# Reading a minibinder interface through its substitutions

The target is a YbjN domain-containing protein from Actinomycetes.

Target sequence: MTRRHDGMAVEYRLYGAADLETDQLVSFLAAELGGTVGDDGRVRRDGLDVTPYRVETGDEAWVATSVFGFPHRVTASFRLSNRVSEQVRELNVGLMMRAVLSFFDTYPGDGVLLFNGEEVVLQKLTGQVSVNSDWEDWTELAGLRMLRAGRDFRPLPQPLL

Starting binder sequence: MSKKRKKPVHLSARKREDKVIVRVNEGKPIKLTYEEAEELFKALGVDLKDDYQSIDLLVEVDE

Predicted structure:
Amino acid sequence: MTRRHDGMAVEYRLYGAADLETDQLVSFLAAELGGTVGDDGRVRRDGLDVTPYRVETGDEAWVATSVFGFPHRVTASFRLSNRVSEQVRELNVGLMMRAVLSFFDTYPGDGVLLFNGEEVVLQKLTGQVSVNSDWEDWTELAGLRMLRAGRDFRPLPQPLL
Amino acid sequence: MSKKRKKPVHLSARKREDKVIVRVNEGKPIKLTYEEAEELFKALGVDLKDDYQSIDLLVEVDE
């Protein structure tokens, strides 16, 4: 029986319509996270590894275009380690969420943040940023409660992915 | 054909009842048997252990 927190890797994946090149997205996320850019183009800090890039043209855009209805121009996969202290893990979740919200507020274009390829955690659709009230960390973590303050906070549609 | 480059590719696998849902980047899901999915990920050097796993690869492609 596998549970989310028992040695399991955790991924949040950002899909965005913002018209950025890879180096612009990398620079933005490195600044927002306080992370180091590796020679492989990844952004890293203790317990957090991010792979940001400009999506190439092709039929690999099904999630963004067919399910959520926006062009898929950029993506970032945030991988959070469970091999760090609880305090470091909670800090990294907070930094990631702040970075994604800042991204939505900074650049035009729709987007979505998916947990483990399935659960919609955040979305920006038709210019409106919305926070999934059914994702427990938005209620359980004090830092995340502060981040969502004043945002549209409601159950979000959960398409089958 | 002298130009080659590396392209990021995201693969994910999610276990369901008697099948594994595999997605390449943000494409439509591909339904594989457990054996097929384990063979695929093993060929990439990944043991398919968890209910959800993903990897980012750099794949050489022709320009």

All structures and binding changes described here are computational predictions, not experimental observations.

## 1. Mutant H10E

H10E, in the binder's first strand, gives much lower predicted affinity than the starting design, which remains the template. The histidine hydrogen-bonds to target E11 and rests against target R13. The mutant cannot be placed reliably, but repulsion between the new glutamate and target E11 is a plausible cause.

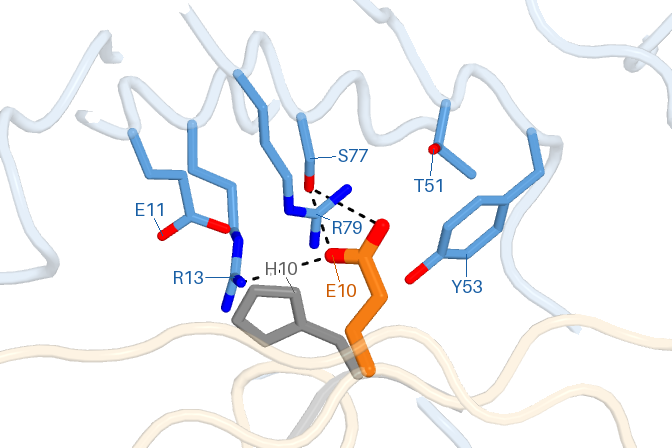
H10E, with the old side chain in gray, the new in orange, and target residues including E11, R13 and R79 in blue. Only one of the repeated predictions is pictured each time, with dashes for its possible hydrogen bonds; the text follows the consensus of the predictions, so the two can differ.

## 2. Mutant V46Y with I55M

Together, V46Y in a loop and I55M in the fourth strand outperform the template in silico, and both are carried forward. Position 46 has no consistent target contact before or after, and either residue at 55 only grazes target R79. Contacts appear elsewhere: binder P8 meets target T51, binder R23 meets target W62, and binder D56 hydrogen-bonds to target S77. The benefit may be indirect, and this mutant cannot assign it to either substitution.

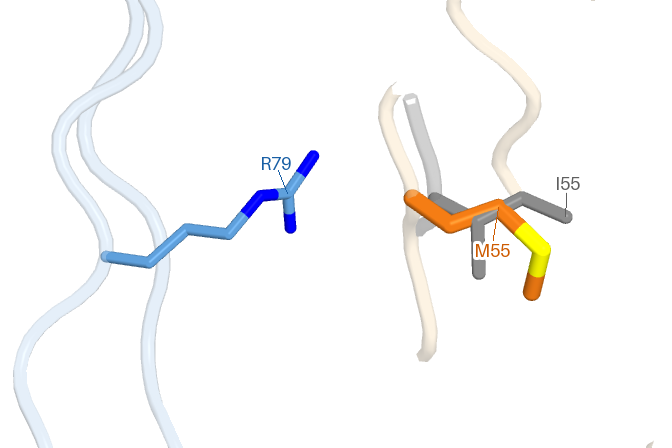
I55M beside target R79.

## 3. Mutant H10E with P29S

Combining H10E with the loop substitution P29S underperforms the template by a wide margin in silico. No dependable binding geometry emerges. The mutant gives up both the histidine that bonds to target E11 and the proline lying against target W62. H10E is damaging alone, so the cost of P29S is unknown.

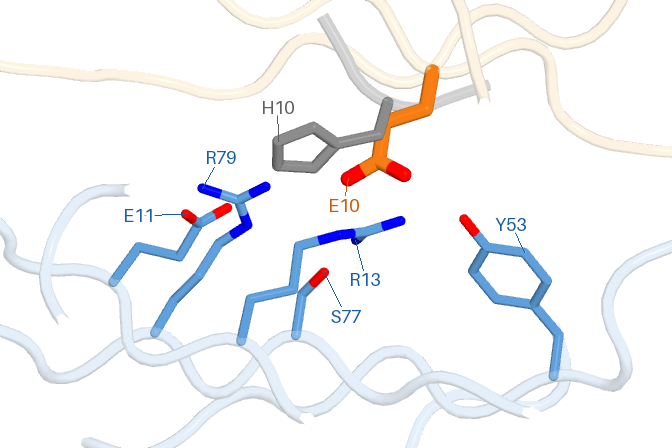
H10E overlaid on the template's pose, near target E11, R13 and R79.

## 4. Mutant Y52N

With Y52N, in the fourth strand, predicted affinity is far lower. Tyrosine hydrogen-bonds to target E11 and lies against target E11, N116 and G117. Asparagine keeps only the N116 contact, and packing elsewhere against target V63 and H72 also disappears. Although polar, asparagine is probably too short to span this patch.

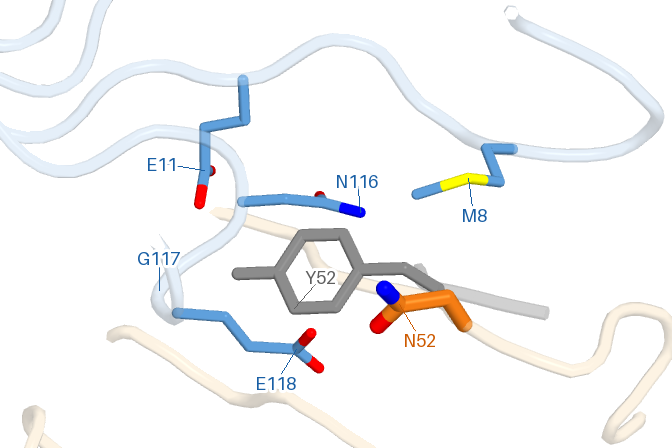
Y52N among target E11, N116 and G117.

## 5. Mutant Y52D

Y52D also underperforms heavily in silico, with no trustworthy pose. Aspartate lacks the tyrosine's reach and ring surface, and its negative charge is presumably a further liability near target E11.

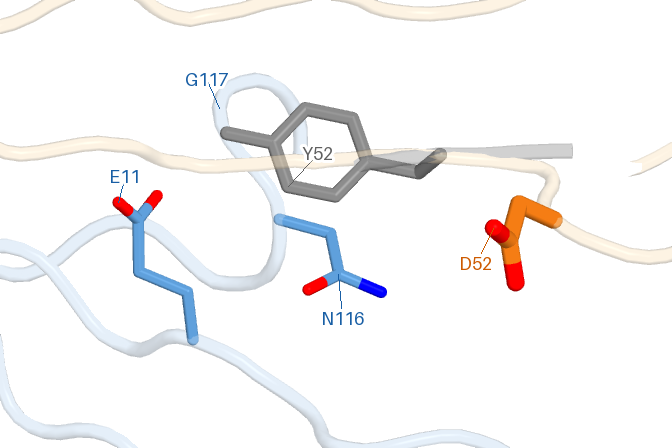
Y52D overlaid on the template's pose, with target E11, N116 and G117.

## 6. Mutant D50Y

The loop substitution D50Y has higher predicted affinity and joins the template. Aspartate only brushes target M8, whereas tyrosine lies along the target loop at G7, M8 and A9. The broad ring likely buries enough surface to offset losses elsewhere: binder R23 leaves target W62 and V63, and binder E26 loses its backbone hydrogen bond to target W62.

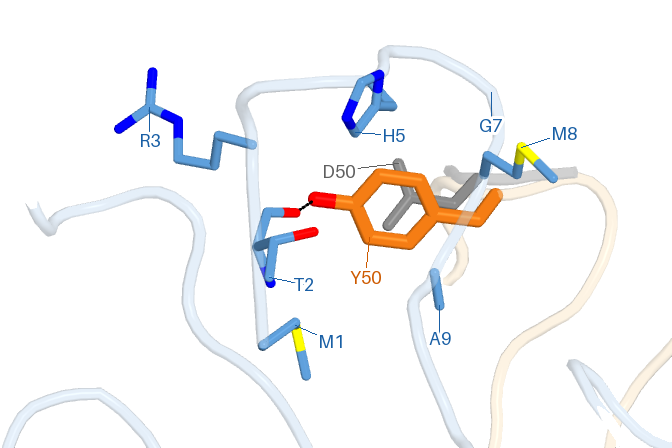
D50Y alongside target G7, M8 and A9.

## 7. Mutant M55I

M55I restores the starting residue and underperforms the template in silico, so methionine stays. This isolates one half of the earlier pair and shows that methionine contributes in the current template. The contacts do not explain why, since both side chains merely skim target R79.

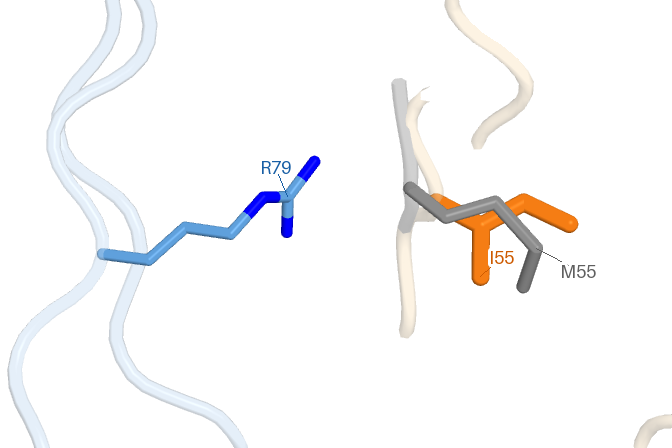
M55I next to target R79.

## 8. Mutant D51T

For the loop substitution D51T, predicted affinity is lower. The aspartate's backbone hydrogen-bonds to that of target G7, while threonine makes no lasting contact, and neighboring binder Y50 loses target A9. Gains at target E60 and W62 do not compensate. A side chain can influence backbone shape, so aspartate may help hold this loop in position.

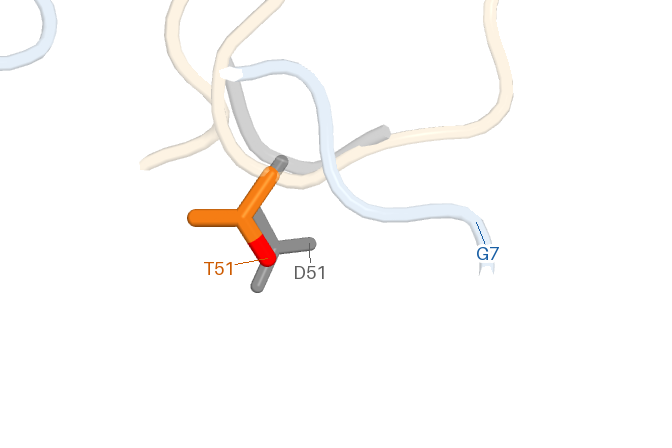
D51T near target G7.

## 9. Mutant Y52F with M55E

Y52F and M55E, both in the fourth strand, together underperform severely in silico and leave the pose uncertain. Phenylalanine retains the ring but lacks the hydroxyl that can bond to target E11. Glutamate puts a charge in place of the favored methionine. Either could be responsible, so this is not a clean test of the hydroxyl.

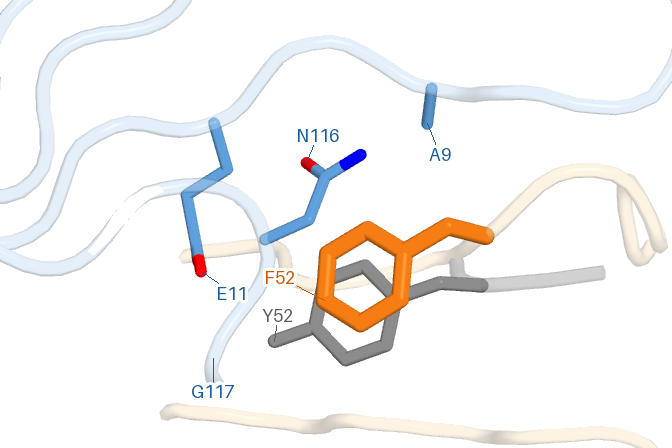
Y52F overlaid on the template's pose, with target A9, E11, N116 and G117.

## 10. Mutant L58D

L58D, further along the fourth strand, sharply lowers predicted affinity. Leucine sits against target D40 and R42. Aspartate forms a salt bridge with that arginine but also approaches the like charge of target D40. The pose shifts, and binder K7 no longer packs against target E56. Repulsion and lost packing seem to outweigh the new ion pair.

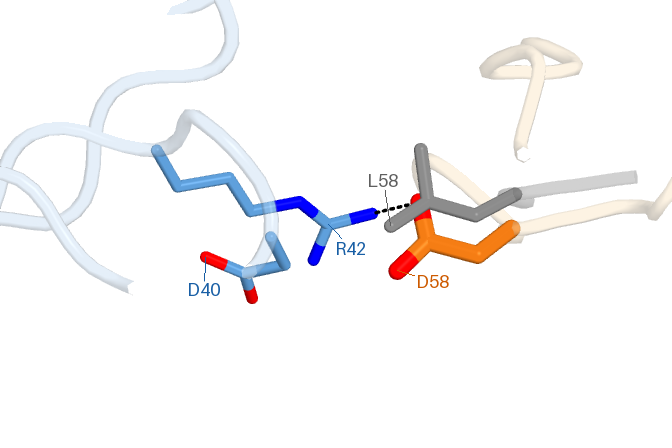
L58D with target D40 and R42.

## 11. Mutant R5K

With R5K, in the first strand, the binder greatly underperforms in silico. Arginine forms a salt bridge with target E56, but lysine finds no stable partner. The binder moves, and its Y50 loses contact with target A9. Charge alone is apparently insufficient: arginine's longer reach and forked tip may be what secures the bridge.

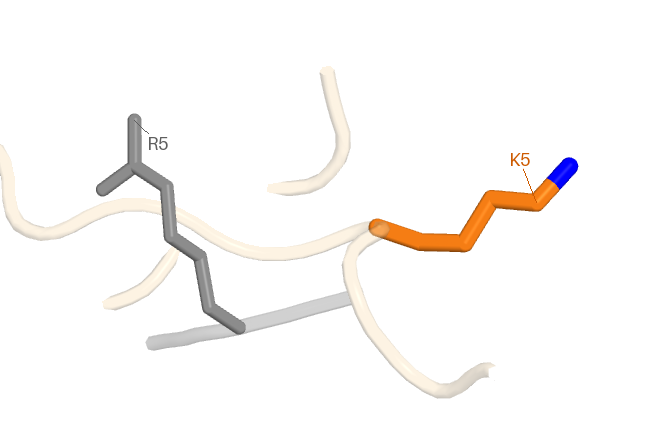
R5K with the old binder overlaid on the new pose, and no target residue close enough to draw.

## 12. Mutant R16D with N25E

Pairing R16D in the first strand with N25E in a loop gives much lower predicted affinity and no reliable placement. R16D turns the salt-bridge partner of target E118 into a like charge. N25E adds an acid where asparagine lightly touches target D59 and A61. Both could cause repulsion, and their effects cannot be separated.

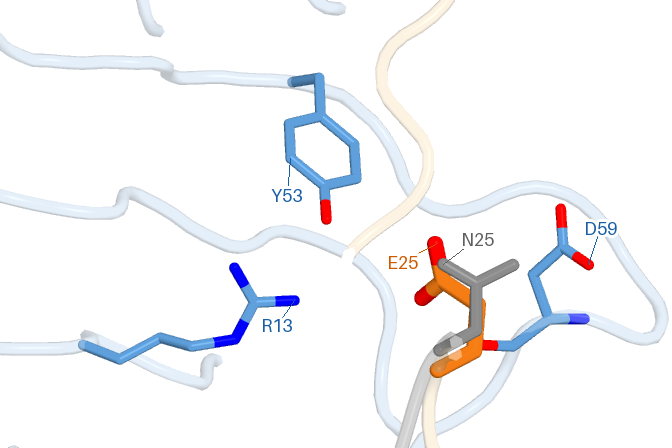
N25E overlaid on the template's pose, near target R13, Y53 and D59.

## 13. Mutant H10W

H10W underperforms the template drastically in silico, and its pose is doubtful. Tryptophan is aromatic and can donate a hydrogen bond, but may be too bulky for histidine's place against target E11 and R13. Taken with H10E, this suggests that both size and charge matter here.

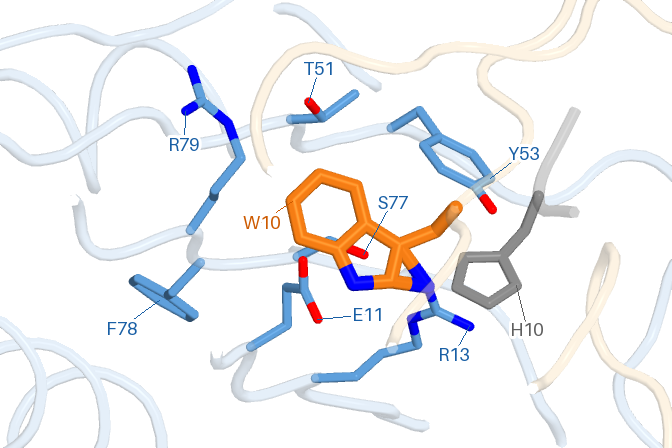
H10W amid target E11, R13, Y53 and R79.

## 14. Mutant D56E

For D56E, in the fourth strand, predicted affinity is far lower. Both acids form salt bridges with target R13 and R79, hydrogen-bond to target R42 and S77, and touch target T51, despite the nearby negative charge of target E11. Glutamate even adds packing against target Y53. However, binder P8 loses target T51 and binder L58 loses target R42. The extra methylene may preserve the local network at the expense of the surrounding fit.

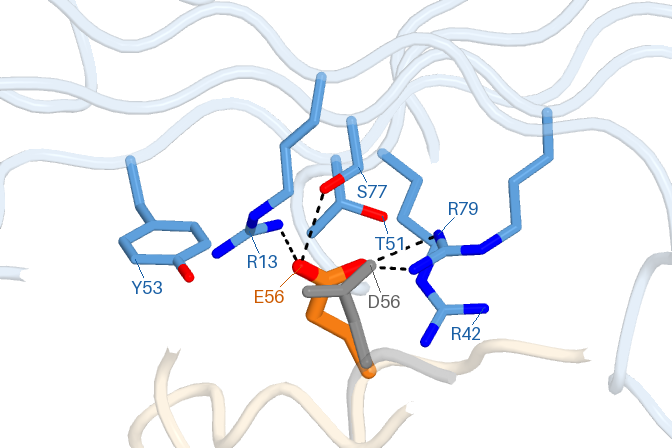
D56E surrounded by target R13, R42, T51, Y53, S77 and R79.

## 15. Mutant E26G

The loop substitution E26G outperforms the template in silico and is kept. Glutamate forms a salt bridge with target R13, hydrogen-bonds to target Y15 and touches target A61. Glycine instead makes backbone-to-backbone hydrogen bonds with target W62 and V63. Binder K28 gains packing against target W62, as does binder Y52 against target G117.

Glycine's flexibility may let the backbone pair with less strain. That apparently outweighs losing the glutamate's contacts, binder K7's salt bridge to target E56, and binder L58's packing against target D40 and R42.

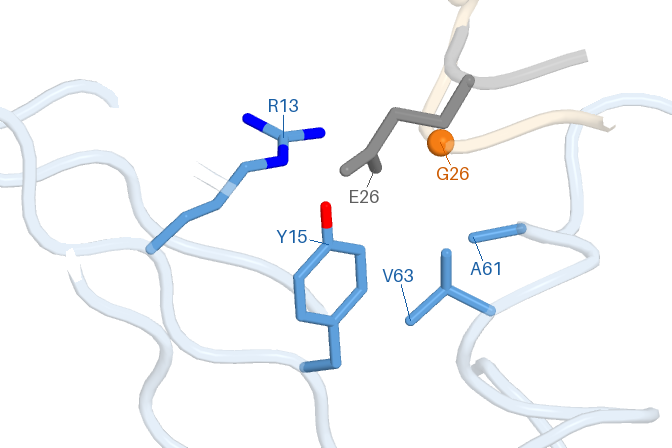
E26G with target R13, Y15, A61 and V63.

## 16. Mutant K7H with H10D

K7H and H10D, both in the first strand, together lower predicted affinity greatly. Binder H7 touches target Y53 and E56 but lacks lysine's salt bridge to target D59. Binder D10 gains salt bridges to target R13 and R79, yet trades the hydrogen bond to target E11 for a close like charge. Binder Y52 and S54 also lose contacts. This fits an acid being unwelcome at position 10, although K7H may share the blame.

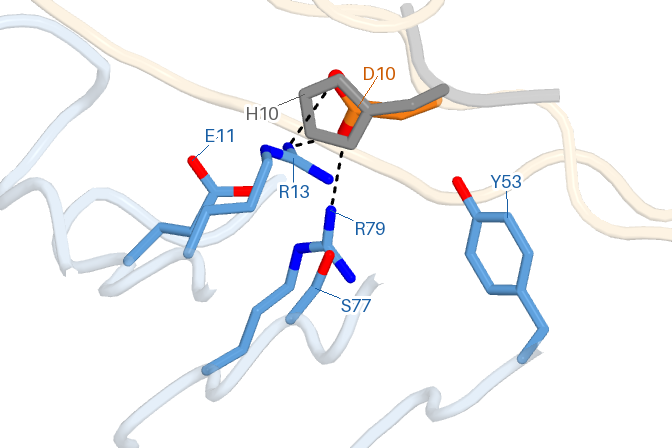
H10D near target E11, R13 and R79.

## 17. Mutant N25F with Y52I

The mutant carrying N25F and Y52I strongly underperforms in silico, without a credible pose. Phenylalanine adds bulk where asparagine just reaches target Y53 and the target loop from D59 to A61. Isoleucine removes the ring and hydroxyl facing target E11. Earlier results make Y52I a likely contributor, but it is not isolated.

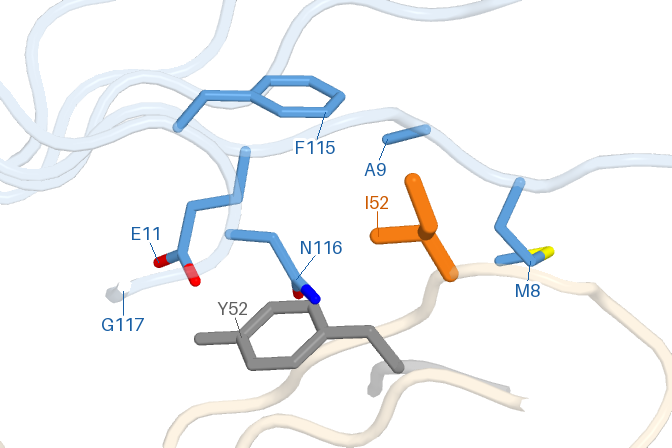
Y52I overlaid on the template's pose, beside target E11, N116 and G117.

## 18. Mutant Y52V

Y52V gives much lower predicted affinity. Like asparagine, valine retains contact with target N116 but loses target E11 and G117. Binder R14 also loses its hydrogen bond to the backbone of target N116. Small polar, acidic and hydrophobic replacements all fare poorly, suggesting that tyrosine's combination of reach, ring and hydroxyl matters.

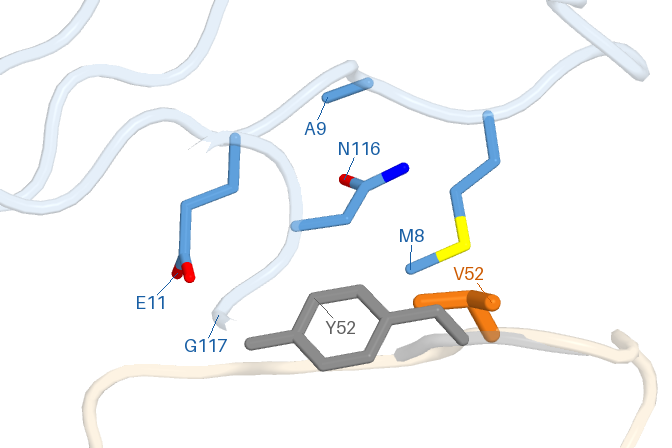
Y52V with target E11, N116 and G117.

## The final design and what the predictions favor

The best design is mutant 15, which carries E26G, V46Y, D50Y and I55M. Its predicted affinity is far higher than that of the starting binder, and its interface is modelled with confidence.

Final binder sequence: MSKKRKKPVHLSARKREDKVIVRVNGGKPIKLTYEEAEELFKALGYDLKYDYQSMDLLVEVDE

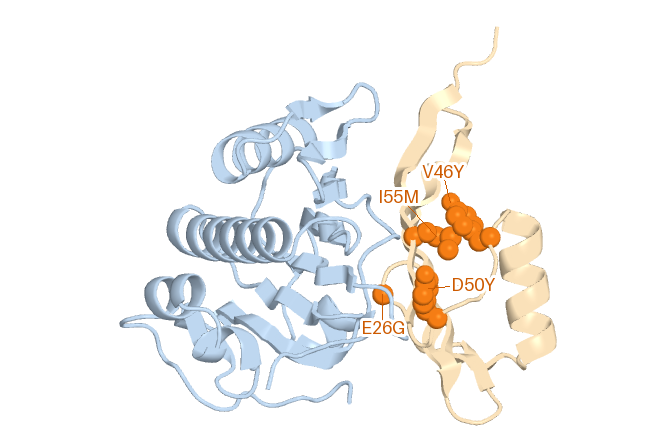
The final complex, with the target in pale blue, the binder in pale orange, and side chains that differ from the start as orange spheres.

The predictions favor a closely fitted polar center on the binder's first and fourth strands. Histidine at 10 and tyrosine at 52 hydrogen-bond to target E11, while a short acid at 56 engages target R13 and R79. Binder S54, never varied, bonds to target E11 and R79. Around this center, binder R5 pairs with target E56, binder K7 with target D59, and binder R14 and R16 with target E118, although of these basic residues only R5 is tested alone.

In the binder's loops, the predictions favor glycine at 26 for backbone pairing, tyrosine at 50 for packing, and aspartate at 51. They also prefer methionine to isoleucine at 55 and leucine to aspartate at 58, while the separate value of binder Y46 is unknown.

They argue against acids or bulk at binder position 10, small side chains at 52, and new negative charges beside target acids. Even substitutions that conserve charge, such as R5K and D56E, call for caution, because this target appears to select for side-chain length and shape as well.